Side-chain substitutions in a nanobody against a bacterial DnaJ domain-containing protein

The target was a bacterial DnaJ domain-containing protein, or possibly one domain of it, with this sequence: MEFEDLREALDVFSLTGKASLQEIKARHRALVKRHHPDAGGSENDRIREINAAYQILLAYCRDYRFSFSREEFLEQRPEERLRQQFAQDPIWGG

The starting nanobody, numbered sequentially along its chain, was: DVQLVESGGGLVQPGGSLRLSCAASESIFSSGTMAWYRQGPGEQRELVAVILRAGATDYADSVKGRFTISRDNAKNMVYLLMSNLRPEDTAVYYCNRLDGGPWGQGTQVTVSS

Predicted starting complex, target first:
């Protein structure tokens, strides 16, 4: 997988920021539903494109190497980072 | 003004292989996703395979595992490698961009014993 594959797949999904795997799967369902035709088959071609891009996104997520450091954990949880910062701050700690 | 030229078709025995080629104009090719379609006798044109600009692919269930779409972005070429051909694969094969038109003349593939 090259970065251009990933970037193109993100463009197909209109994903510009961070996204969870759950959000990616939800976007896939929404895109497929949007392109399911009530009246014709012209949107079926677009579903093939969406599915090709989706497999790229799933592969990226499947092979993603997680960090289990405190820093990464708090990066994923801004409210927990803030709570710990206040608890340890001499002025705001308690 | 010729924008799509398909080639590589022919007569082949069941179980045989063919490699189709498609030369596309830069304006068509640069639009991104390219596809192969086919139209059998008395049938509607159907999508066979897609390939995104960067190379991601998907296939119709009827050809999955037997056909391979590829592209050469430097040459504005798209290819379809067809393996283990069956009589039901007999059709005129067309390439185009997704949601594209107009169509080229296509290339005839005939699978016959």
């Amino acid at each position: 997988m090259e970065f251009e594959d990933l970037r193109e797949a993100l463009d197909v999904f209109s994903l510009t920021g961070k996204a969870s795997l759950q959000e990616i799967k939800a976007r896939h369902r929404a895109l497929v539903k949007r392109h399911h035709p009530d009246a014709g088959g012209s949107e079926n071609d677009r579903i093939r494109e969406i599915n090709a891009a989706y497999q790229i996104l799933l592969a990226y997520c499947r092979d993603y190497r997680f960090s289990f450091s405190r820093e990464e954990f708090l990066e994923q949880r801004p409210e927990e980072r803030l709570r710990q910062q206040f608890a340890q701050d001499p002025i705001w700690g308690g | 003004d010729v924008q799509l030229v398909e080639s590589g078709g022919g007569l082949v025995q069941p179980g045989g292989s063919l490699r189709l080629s498609c030369a596309a104009s830069e304006s068509i090719f640069s639009s991104g996703t390219m596809a192969w379609y086919r139209q059998g006798p008395g049938e509607q044109r159907e999508l066979v395979a897609v390939i995104l600009r960067a190379g991601a692919t998907d296939y119709a269930d009827s050809v999955k595992g037997r056909f391979t779409i590829s592209r050469d972005n430097a040459k504005n070429m798209v290819y379809l490698l067809m393996s283990n051909l069956r009589p039901e694969d007999t059709a005129v094969y067309y390439c185009n961009r997704l949601d594209g038109g107009p169509w080229g003349q296509g290339t005839q593939v005939t699978v016959s014993s």

Every structure and effect described here came from a computational prediction, and none was confirmed by experiment.

The first variant combined L52A and Y59V, both in the nanobody's CDR2. Leu52 had rested against the target's Glu8 and Glu49, while Tyr59 made a backbone hydrogen bond with the target's Arg48. Predicted binding was much weaker, and the starting design remained the parent, the design on which new variants were built. No reliable bound arrangement emerged, so there were no new contacts to inspect. Alanine may have left a gap where leucine had been, though the valine could also have contributed.

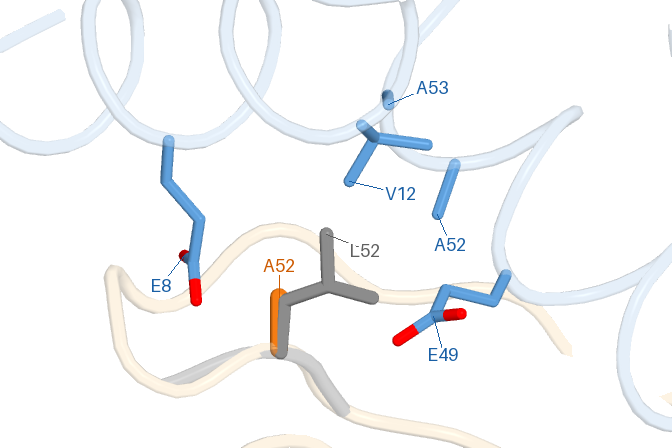
L52A is laid onto the parent's pose near the target's Glu8, Glu49 and Ala52, with the old side chain in gray, the new one in orange and target residues in blue. Dashes in these pictures mark polar contacts in a single prediction; only those that persist from model to model count as bonds in the text.

Next came T57S in CDR2 and D99G in CDR3. Thr57 had only grazed the target's Ala52, whereas Asp99 formed a salt bridge with the target's Arg46. The predicted effect was essentially neutral, and the parent was kept. Ser57 still grazed Ala52, Gly99 lightly touched the target's Asp45, and the nanobody's Leu98 lost its packing against Arg46. The salt bridge therefore seemed dispensable, perhaps because water competes well for exposed charges.

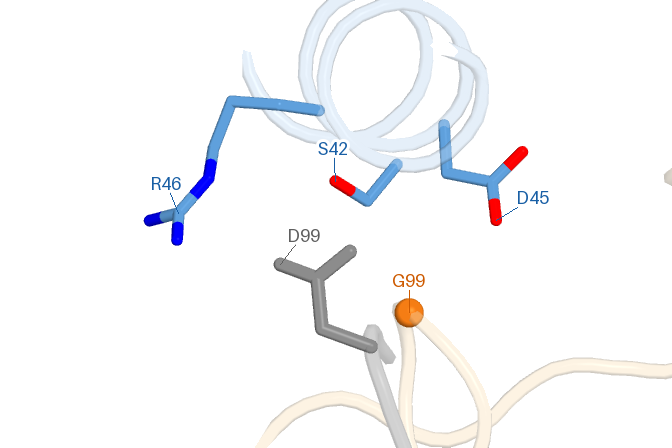
D99G is shown with the target's Ser42, Asp45 and Arg46.

D99G was then paired with T33N in CDR1. Asp99 was the partner of the target's Arg46, and Thr33 both lay against the target's Glu49 and hydrogen-bonded to it. This pair was predicted to destabilize the complex severely and was dropped. The nanobody could not be placed with confidence. Since Gly99 had just been tolerated, suspicion fell on Asn33, whose amide can form hydrogen bonds but lacks threonine's compact, branched shape.

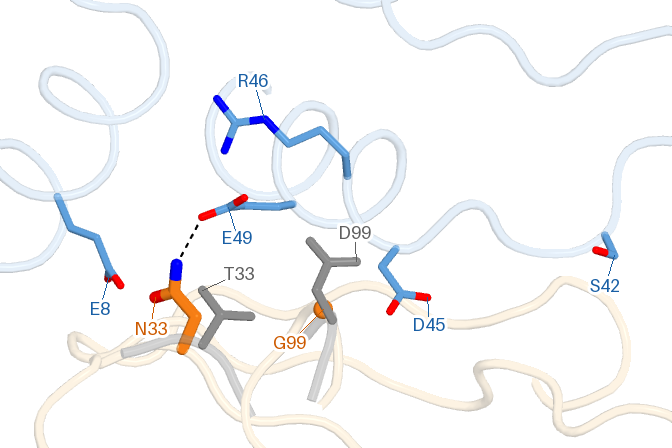
T33N and D99G appear with the target's Asp45, Arg46 and Glu49.

Another variant made two CDR2 substitutions, L52N and A54V. Leu52 had contacted the target's Glu8 and Glu49. Ala54 sat against the target's Glu4, Asp5 and Glu8, with a backbone hydrogen bond to Glu8. The predicted effect was strongly negative, so neither was retained. Without a dependable pose, I could only infer that asparagine was a poor substitute for nonpolar packing, that valine crowded the alanine's site, or both.

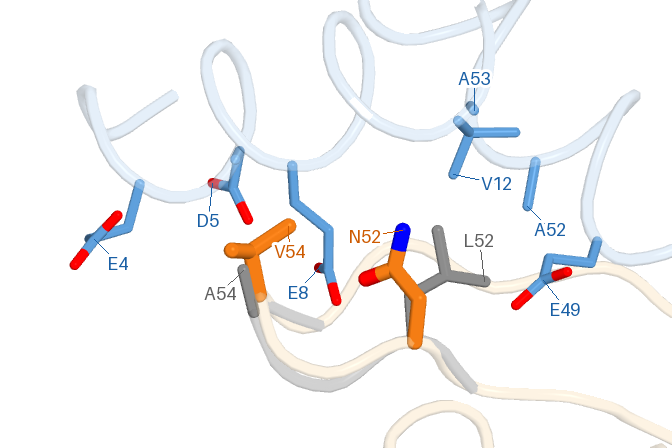
L52N and A54V are overlaid on the parent's pose beside the target's Asp5, Glu8 and Glu49.

G55L and A56S changed neighboring residues in CDR2. Gly55 had brushed the target's Asp5 and Glu8, and Ala56 had rested on the target's Ala52 and Ile56. Predicted binding was stronger, and this variant became the parent.

Ser56 kept the alanine's packing and added a hydrogen bond to the backbone of the target's Ala52, while Leu55 found no consistent partner. Elsewhere in the nanobody, Leu52 gained contact with the target's Ala52 and Ala53, Asp58 gained a hydrogen bond to Asn51, and Ala54 lost contact with Glu4. Serine plausibly suited this helical surface because it offers a hydroxyl with little added bulk. However, Leu55 might have helped by reshaping the loop, and the two were never separated.

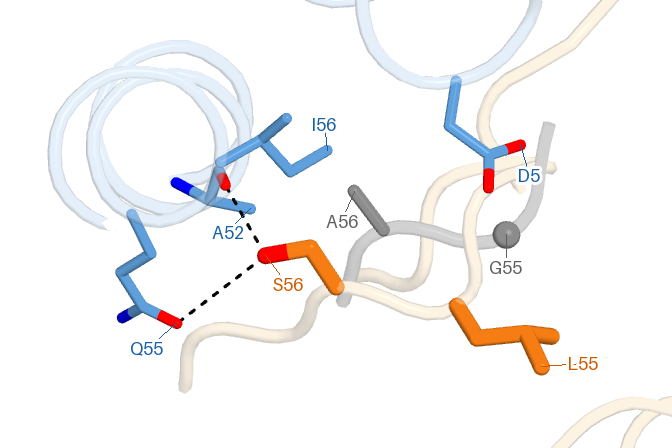
A56S and G55L are shown with the target's Asp5, Ala52, Gln55 and Ile56.

On this parent, CDR2 received V50R and T57I. Val50 had lain against the target's Arg48, and Thr57 made glancing contact with the target's Ala52 and Gln55. The complex was predicted to be far less stable, and the pair was discarded. No trustworthy pose was found. An arginine at position 50 would bring bulk and positive charge up against Arg48, a likely source of trouble, although Ile57 could not be excluded.

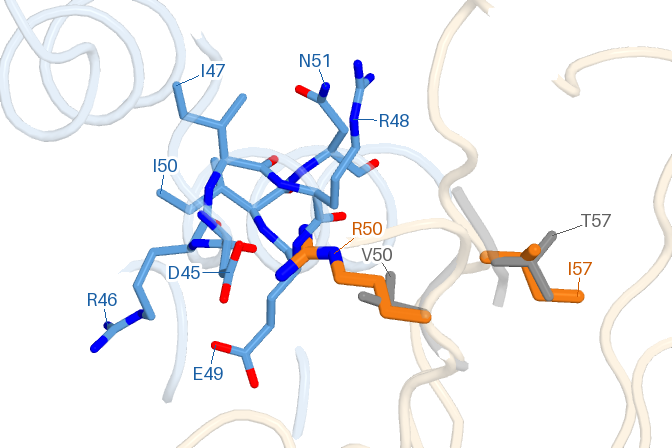
V50R and T57I are laid onto the parent's pose near the target's Asp45, Arg48 and Glu49.

The following variant carried S56I in CDR2 and L98K in CDR3. Ser56 had hydrogen-bonded to the backbone of the target's Ala52 and touched Ile56, while Leu98 lay across the target's Asp45, Arg46 and Glu49. Predicted binding was much weaker, leaving the parent in place. The binding geometry was uncertain. Isoleucine cannot supply serine's side-chain hydrogen bond, and lysine, despite the acidic residues nearby, may have been a poor replacement for leucine's packing.

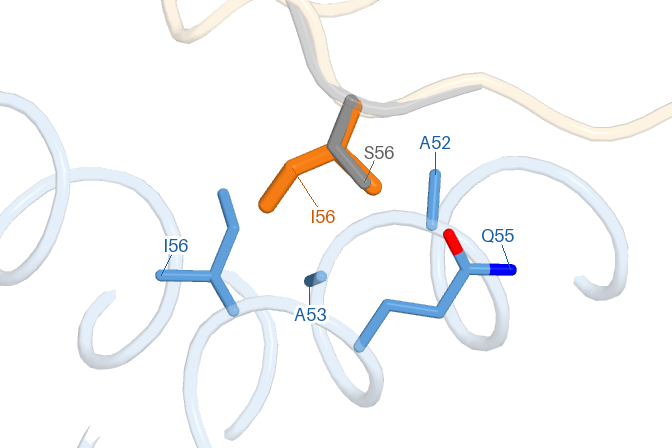
S56I is overlaid on the parent's pose with the target's Ala52, Gln55 and Ile56.

T33K in CDR1 was tested alongside T57N in CDR2. Thr33 had packed and hydrogen-bonded against the target's Glu49, and Thr57 skimmed the target's Ala52 and Gln55. Together they had a large negative predicted effect and were set aside. The model offered no convincing complex. Lysine opposite glutamate looks attractive on paper, but this result and the earlier asparagine both suggested that the site preferred threonine's short reach. Asn57 remained another possible cause.

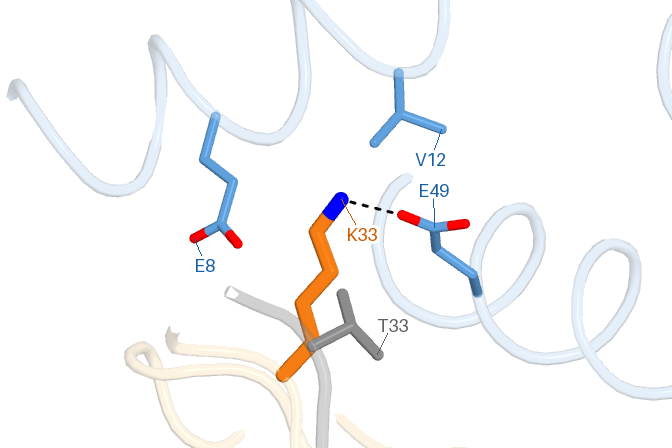
T33K is shown with the target's Glu8, Val12 and Glu49.

A54F and S56Y put aromatic rings into CDR2. Ala54 had touched the target's Asp5 and made a backbone hydrogen bond with Glu8, while Ser56 sat on the target's Ala52 and Ile56, bonded to the Ala52 backbone. These substitutions were predicted to destabilize the complex greatly, and the parent stood. No pose was reliable. Both original residues were small and close to target helices, so the rings probably lacked room at one site or both.

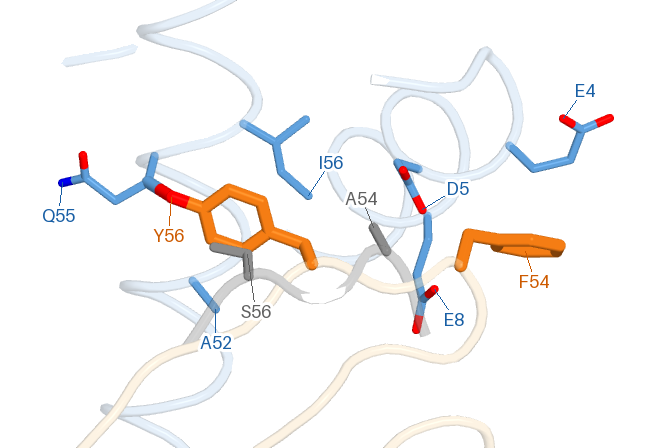
S56Y and A54F appear with the target's Asp5, Glu8, Ala52 and Ile56.

T57S returned, now with Y59R, also in CDR2. Thr57 had been in faint contact with the target's Ala52 and Gln55, and Tyr59 had its backbone hydrogen bond with the target's Arg48. Predicted binding was about unchanged, so the variant was not adopted. Ser57 grazed Ala52, and Arg59 retained only a marginal contact with Arg48. Apparently the tyrosine was not essential, although a small loss there could have been offset by the serine.

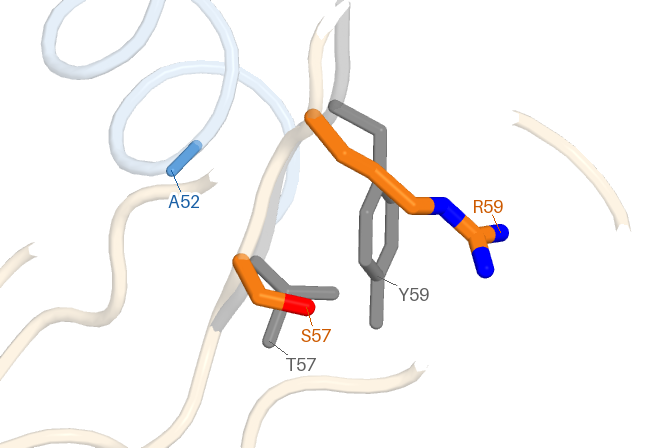
Y59R and T57S are shown with the target's Ala52.

L52H and D58T altered two well-connected CDR2 residues. Leu52 had nestled among the target's Glu8, Glu49, Ala52 and Ala53. Asp58 lay against the target's Arg48 and Asn51, forming a salt bridge with the arginine and a hydrogen bond with the asparagine. The predicted effect was sharply negative, and neither was carried forward. The nanobody had no well-defined placement. Threonine removed the charge that complemented Arg48, and histidine's flat, polar ring may have fitted leucine's site poorly.

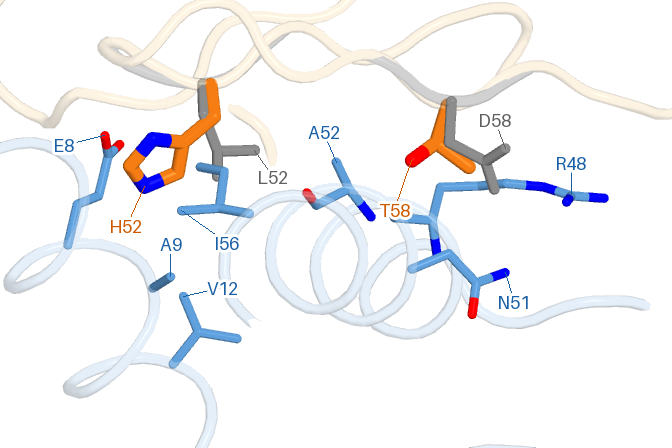
D58T and L52H are laid onto the parent's pose near the target's Glu8, Arg48, Asn51 and Ala52.

The next pair was L52V in CDR2 and L98R in CDR3. Leu52 had reached the target's Glu8, Glu49, Ala52 and Ala53, and Leu98 covered the target's Asp45, Arg46 and Glu49. Binding was predicted to be far weaker, and both leucines stayed. With no credible pose, the reasons were tentative. Valine is nonpolar but may have been too short, while arginine would have brought its positive charge close to Arg46 as well as to the acids.

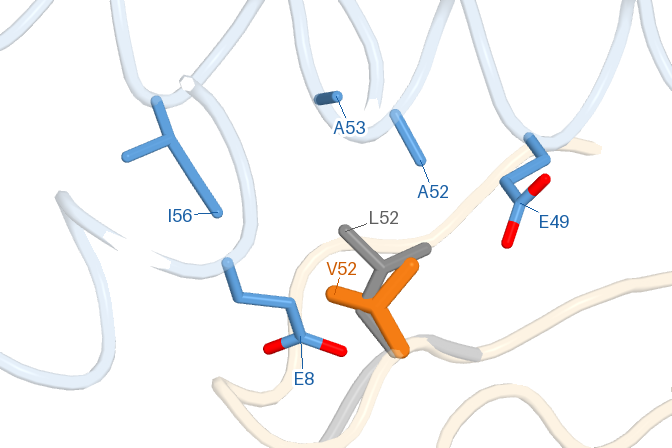
L52V is overlaid on the parent's pose with the target's Glu8, Glu49, Ala52 and Ala53.

The same nanobody positions then received L52Y and L98P, replacing the leucine beside the target's Ala52 and Ala53 and the one spanning Asp45, Arg46 and Glu49. This combination was predicted to destabilize the complex heavily and went no further. Its contacts could not be read with confidence. Tyrosine may have overfilled the first site, and proline would restrict the CDR3 backbone while giving up leucine's reach.

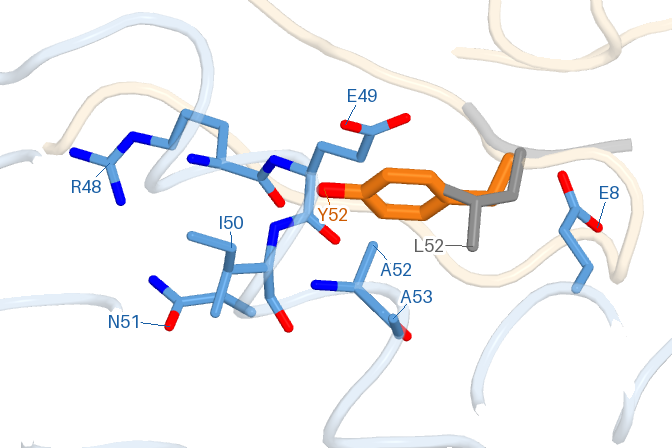
L52Y is laid onto the parent's pose among the target's Glu8, Glu49, Ala52 and Ala53.

D58E in CDR2 came with L98A in CDR3. Asp58 had engaged the target's Arg48 and Asn51, and Leu98 had rested on the target's Asp45, Arg46 and Glu49. Again the parent was kept, as predicted binding was much weaker. No dependable complex appeared. Glutamate preserves the charge, so either its extra length disturbed the polar contacts, or alanine sacrificed too much packing, or both did harm.

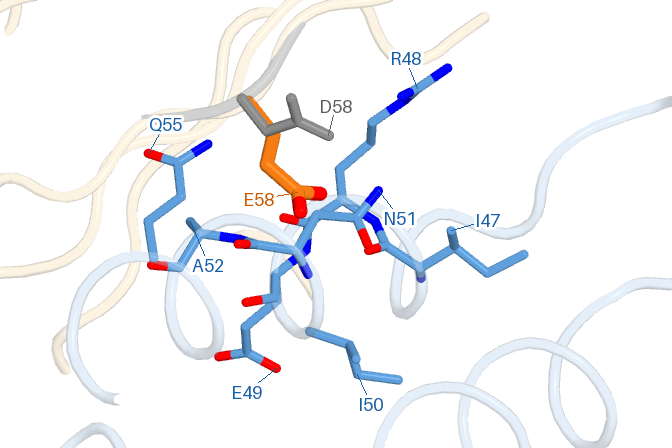
D58E is overlaid on the parent's pose near the target's Arg48, Asn51 and Ala52.

Within CDR2, L52H was next combined with A54R. Leu52 had occupied its site by the target's Glu8, Glu49, Ala52 and Ala53, while Ala54 touched the target's Asp5 and bonded through its backbone to Glu8. The predicted effect was strongly negative, and the variant was dropped. Its pose was unresolved. The neighboring acids might have welcomed arginine, but any attraction was apparently insufficient to offset its bulk, the loss of leucine, or both.

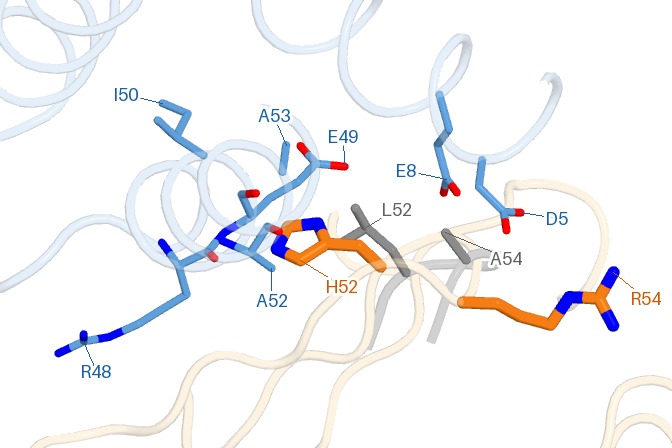
L52H and A54R are laid onto the parent's pose with the target's Asp5, Glu8, Glu49 and Ala52.

T57S and D99G were then tried together on the parent containing Leu55 and Ser56. Here Thr57 grazed the target's Ala52 and Gln55, and Asp99 only brushed the target's Arg46. The pair was predicted to stabilize the complex, and this variant became the new parent.

Ser57 now made a backbone hydrogen bond with the target's Gln55, while Gly99 stayed in light contact with Arg46. Removing threonine's methyl group may have let CDR2 settle closer, and this time there was no Asp99 salt bridge to lose. Neither substitution could claim the gain alone. Because the same pair had been neutral in the starting design, its value seemed to depend on the surrounding residues.

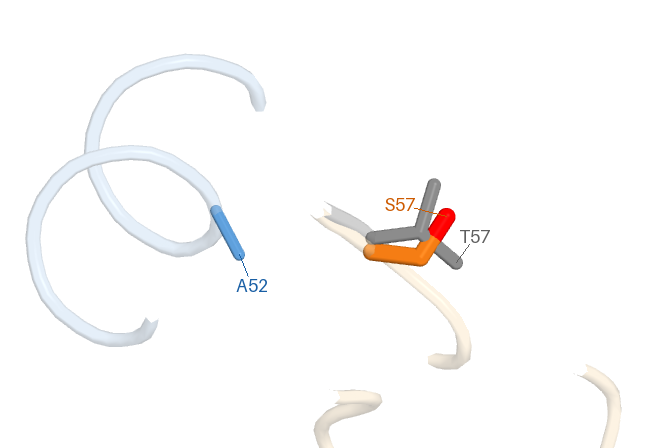
T57S is shown with the target's Ala52.

From there, CDR2 was given V50N and the reversion S57T. Val50 had pressed against the target's Arg48, and Ser57 held the backbone hydrogen bond with Gln55. Predicted binding became far weaker, so the parent was retained. No reliable pose was obtained. Since threonine at position 57 had been compatible with earlier parents, Asn50 was the likelier cause, perhaps because the nonpolar stretch of Arg48 was better matched by valine.

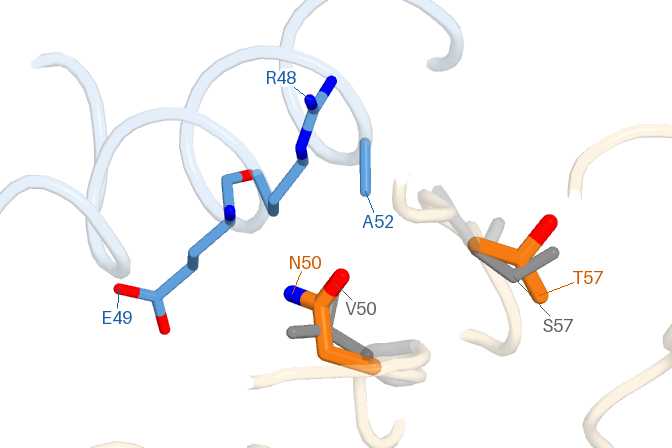
V50N and S57T are overlaid on the parent's pose near the target's Arg48, Glu49 and Ala52.

D58T and Y59E moved a negative charge one place along CDR2. Asp58 had formed the salt bridge with the target's Arg48 and the hydrogen bond with Asn51, while Tyr59 bonded to Arg48 through its backbone. The predicted effect was large and negative, and the pair was discarded.

Thr58 hydrogen-bonded to the Arg48 backbone and lay against the target's Asn51 and Ala52. Glu59 kept the backbone bond but did not take over the salt bridge. The nanobody's Ser57 lost its bond to Gln55. In the framework, Tyr37 gained a hydrogen bond to the target's Asp45, and Lys64 no longer sat near the like charge of Arg48. Those gains apparently could not replace a well-placed aspartate.

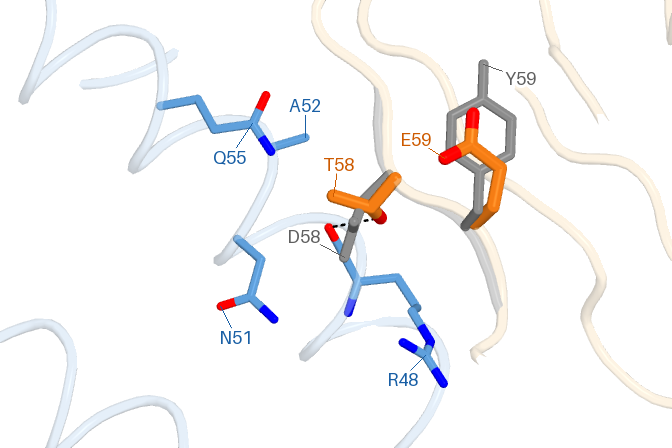
D58T and Y59E appear with the target's Arg48, Asn51, Ala52 and Gln55.

S56R and S57T replaced the adjacent CDR2 serines. Ser56 had rested on the target's Ala52 and Ile56 and bonded to the Ala52 backbone, and Ser57 had its backbone bond with Gln55. The complex was predicted to be much less stable, and the parent was kept.

Arg56 preserved the packing but not the hydrogen bond, and Thr57 merely grazed Ala52. The nanobody's Tyr37 gained a hydrogen bond to the target's Asp45, but its framework Asp61 lost a salt bridge with Arg48. Losing the serines' hydrogen bonds, perhaps with a shift in how the nanobody sat, was a plausible explanation.

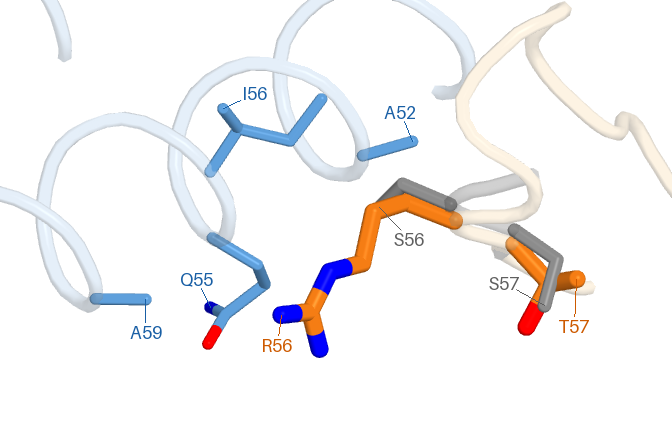
S56R and S57T are shown with the target's Ala52, Gln55 and Ile56.

The best design overall therefore carried G55L, A56S, T57S and D99G. Its predicted binding was far stronger than that of the starting nanobody, and its modelled interface was of moderate confidence. Its sequence was: DVQLVESGGGLVQPGGSLRLSCAASESIFSSGTMAWYRQGPGEQRELVAVILRALSSDYADSVKGRFTISRDNAKNMVYLLMSNLRPEDTAVYYCNRLGGGPWGQGTQVTVSS

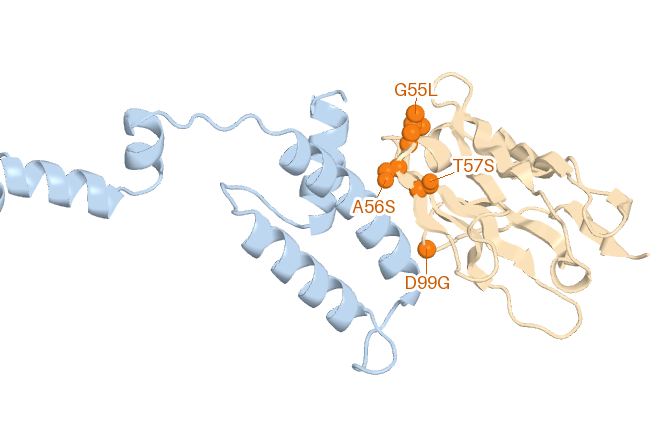
The whole final complex shows the target in pale blue and the nanobody in pale orange, with side chains that differ from the start as orange spheres.

For this target, the predictions favored a close fit of CDR2 against the helices bearing Asp5 and Glu8 and running from Asp45 to Ile56. On the nanobody, that meant leucine at 52 against the target's Glu8, Ala52 and Ala53, a small residue at 54, and backbone hydrogen bonds from positions 53 and 54 to Glu8. It also meant compact serines at 56 and 57, bonding to the target's Ala52 backbone and Gln55.

The target's Arg48 was best served by nonpolar packing from the nanobody's Leu47 and Val50 and by salt bridges from Asp58 and Asp61, with Asp58 also bonding to Asn51. Outside CDR2, the predictions favored a short hydroxyl-bearing residue, Thr33, against the target's Glu49, and Leu98 across Asp45, Arg46 and Glu49. Nanobody positions 59 and 99 appeared more forgiving.

The predictions disfavored bulk at 54 and 56, polar replacements at 50, replacing Asp58 or the leucines at 52 and 98, and long positive side chains at 33, 54 or 98, even with target acids nearby. Because every variant changed two residues, these preferences remain inferences from pairs of substitutions.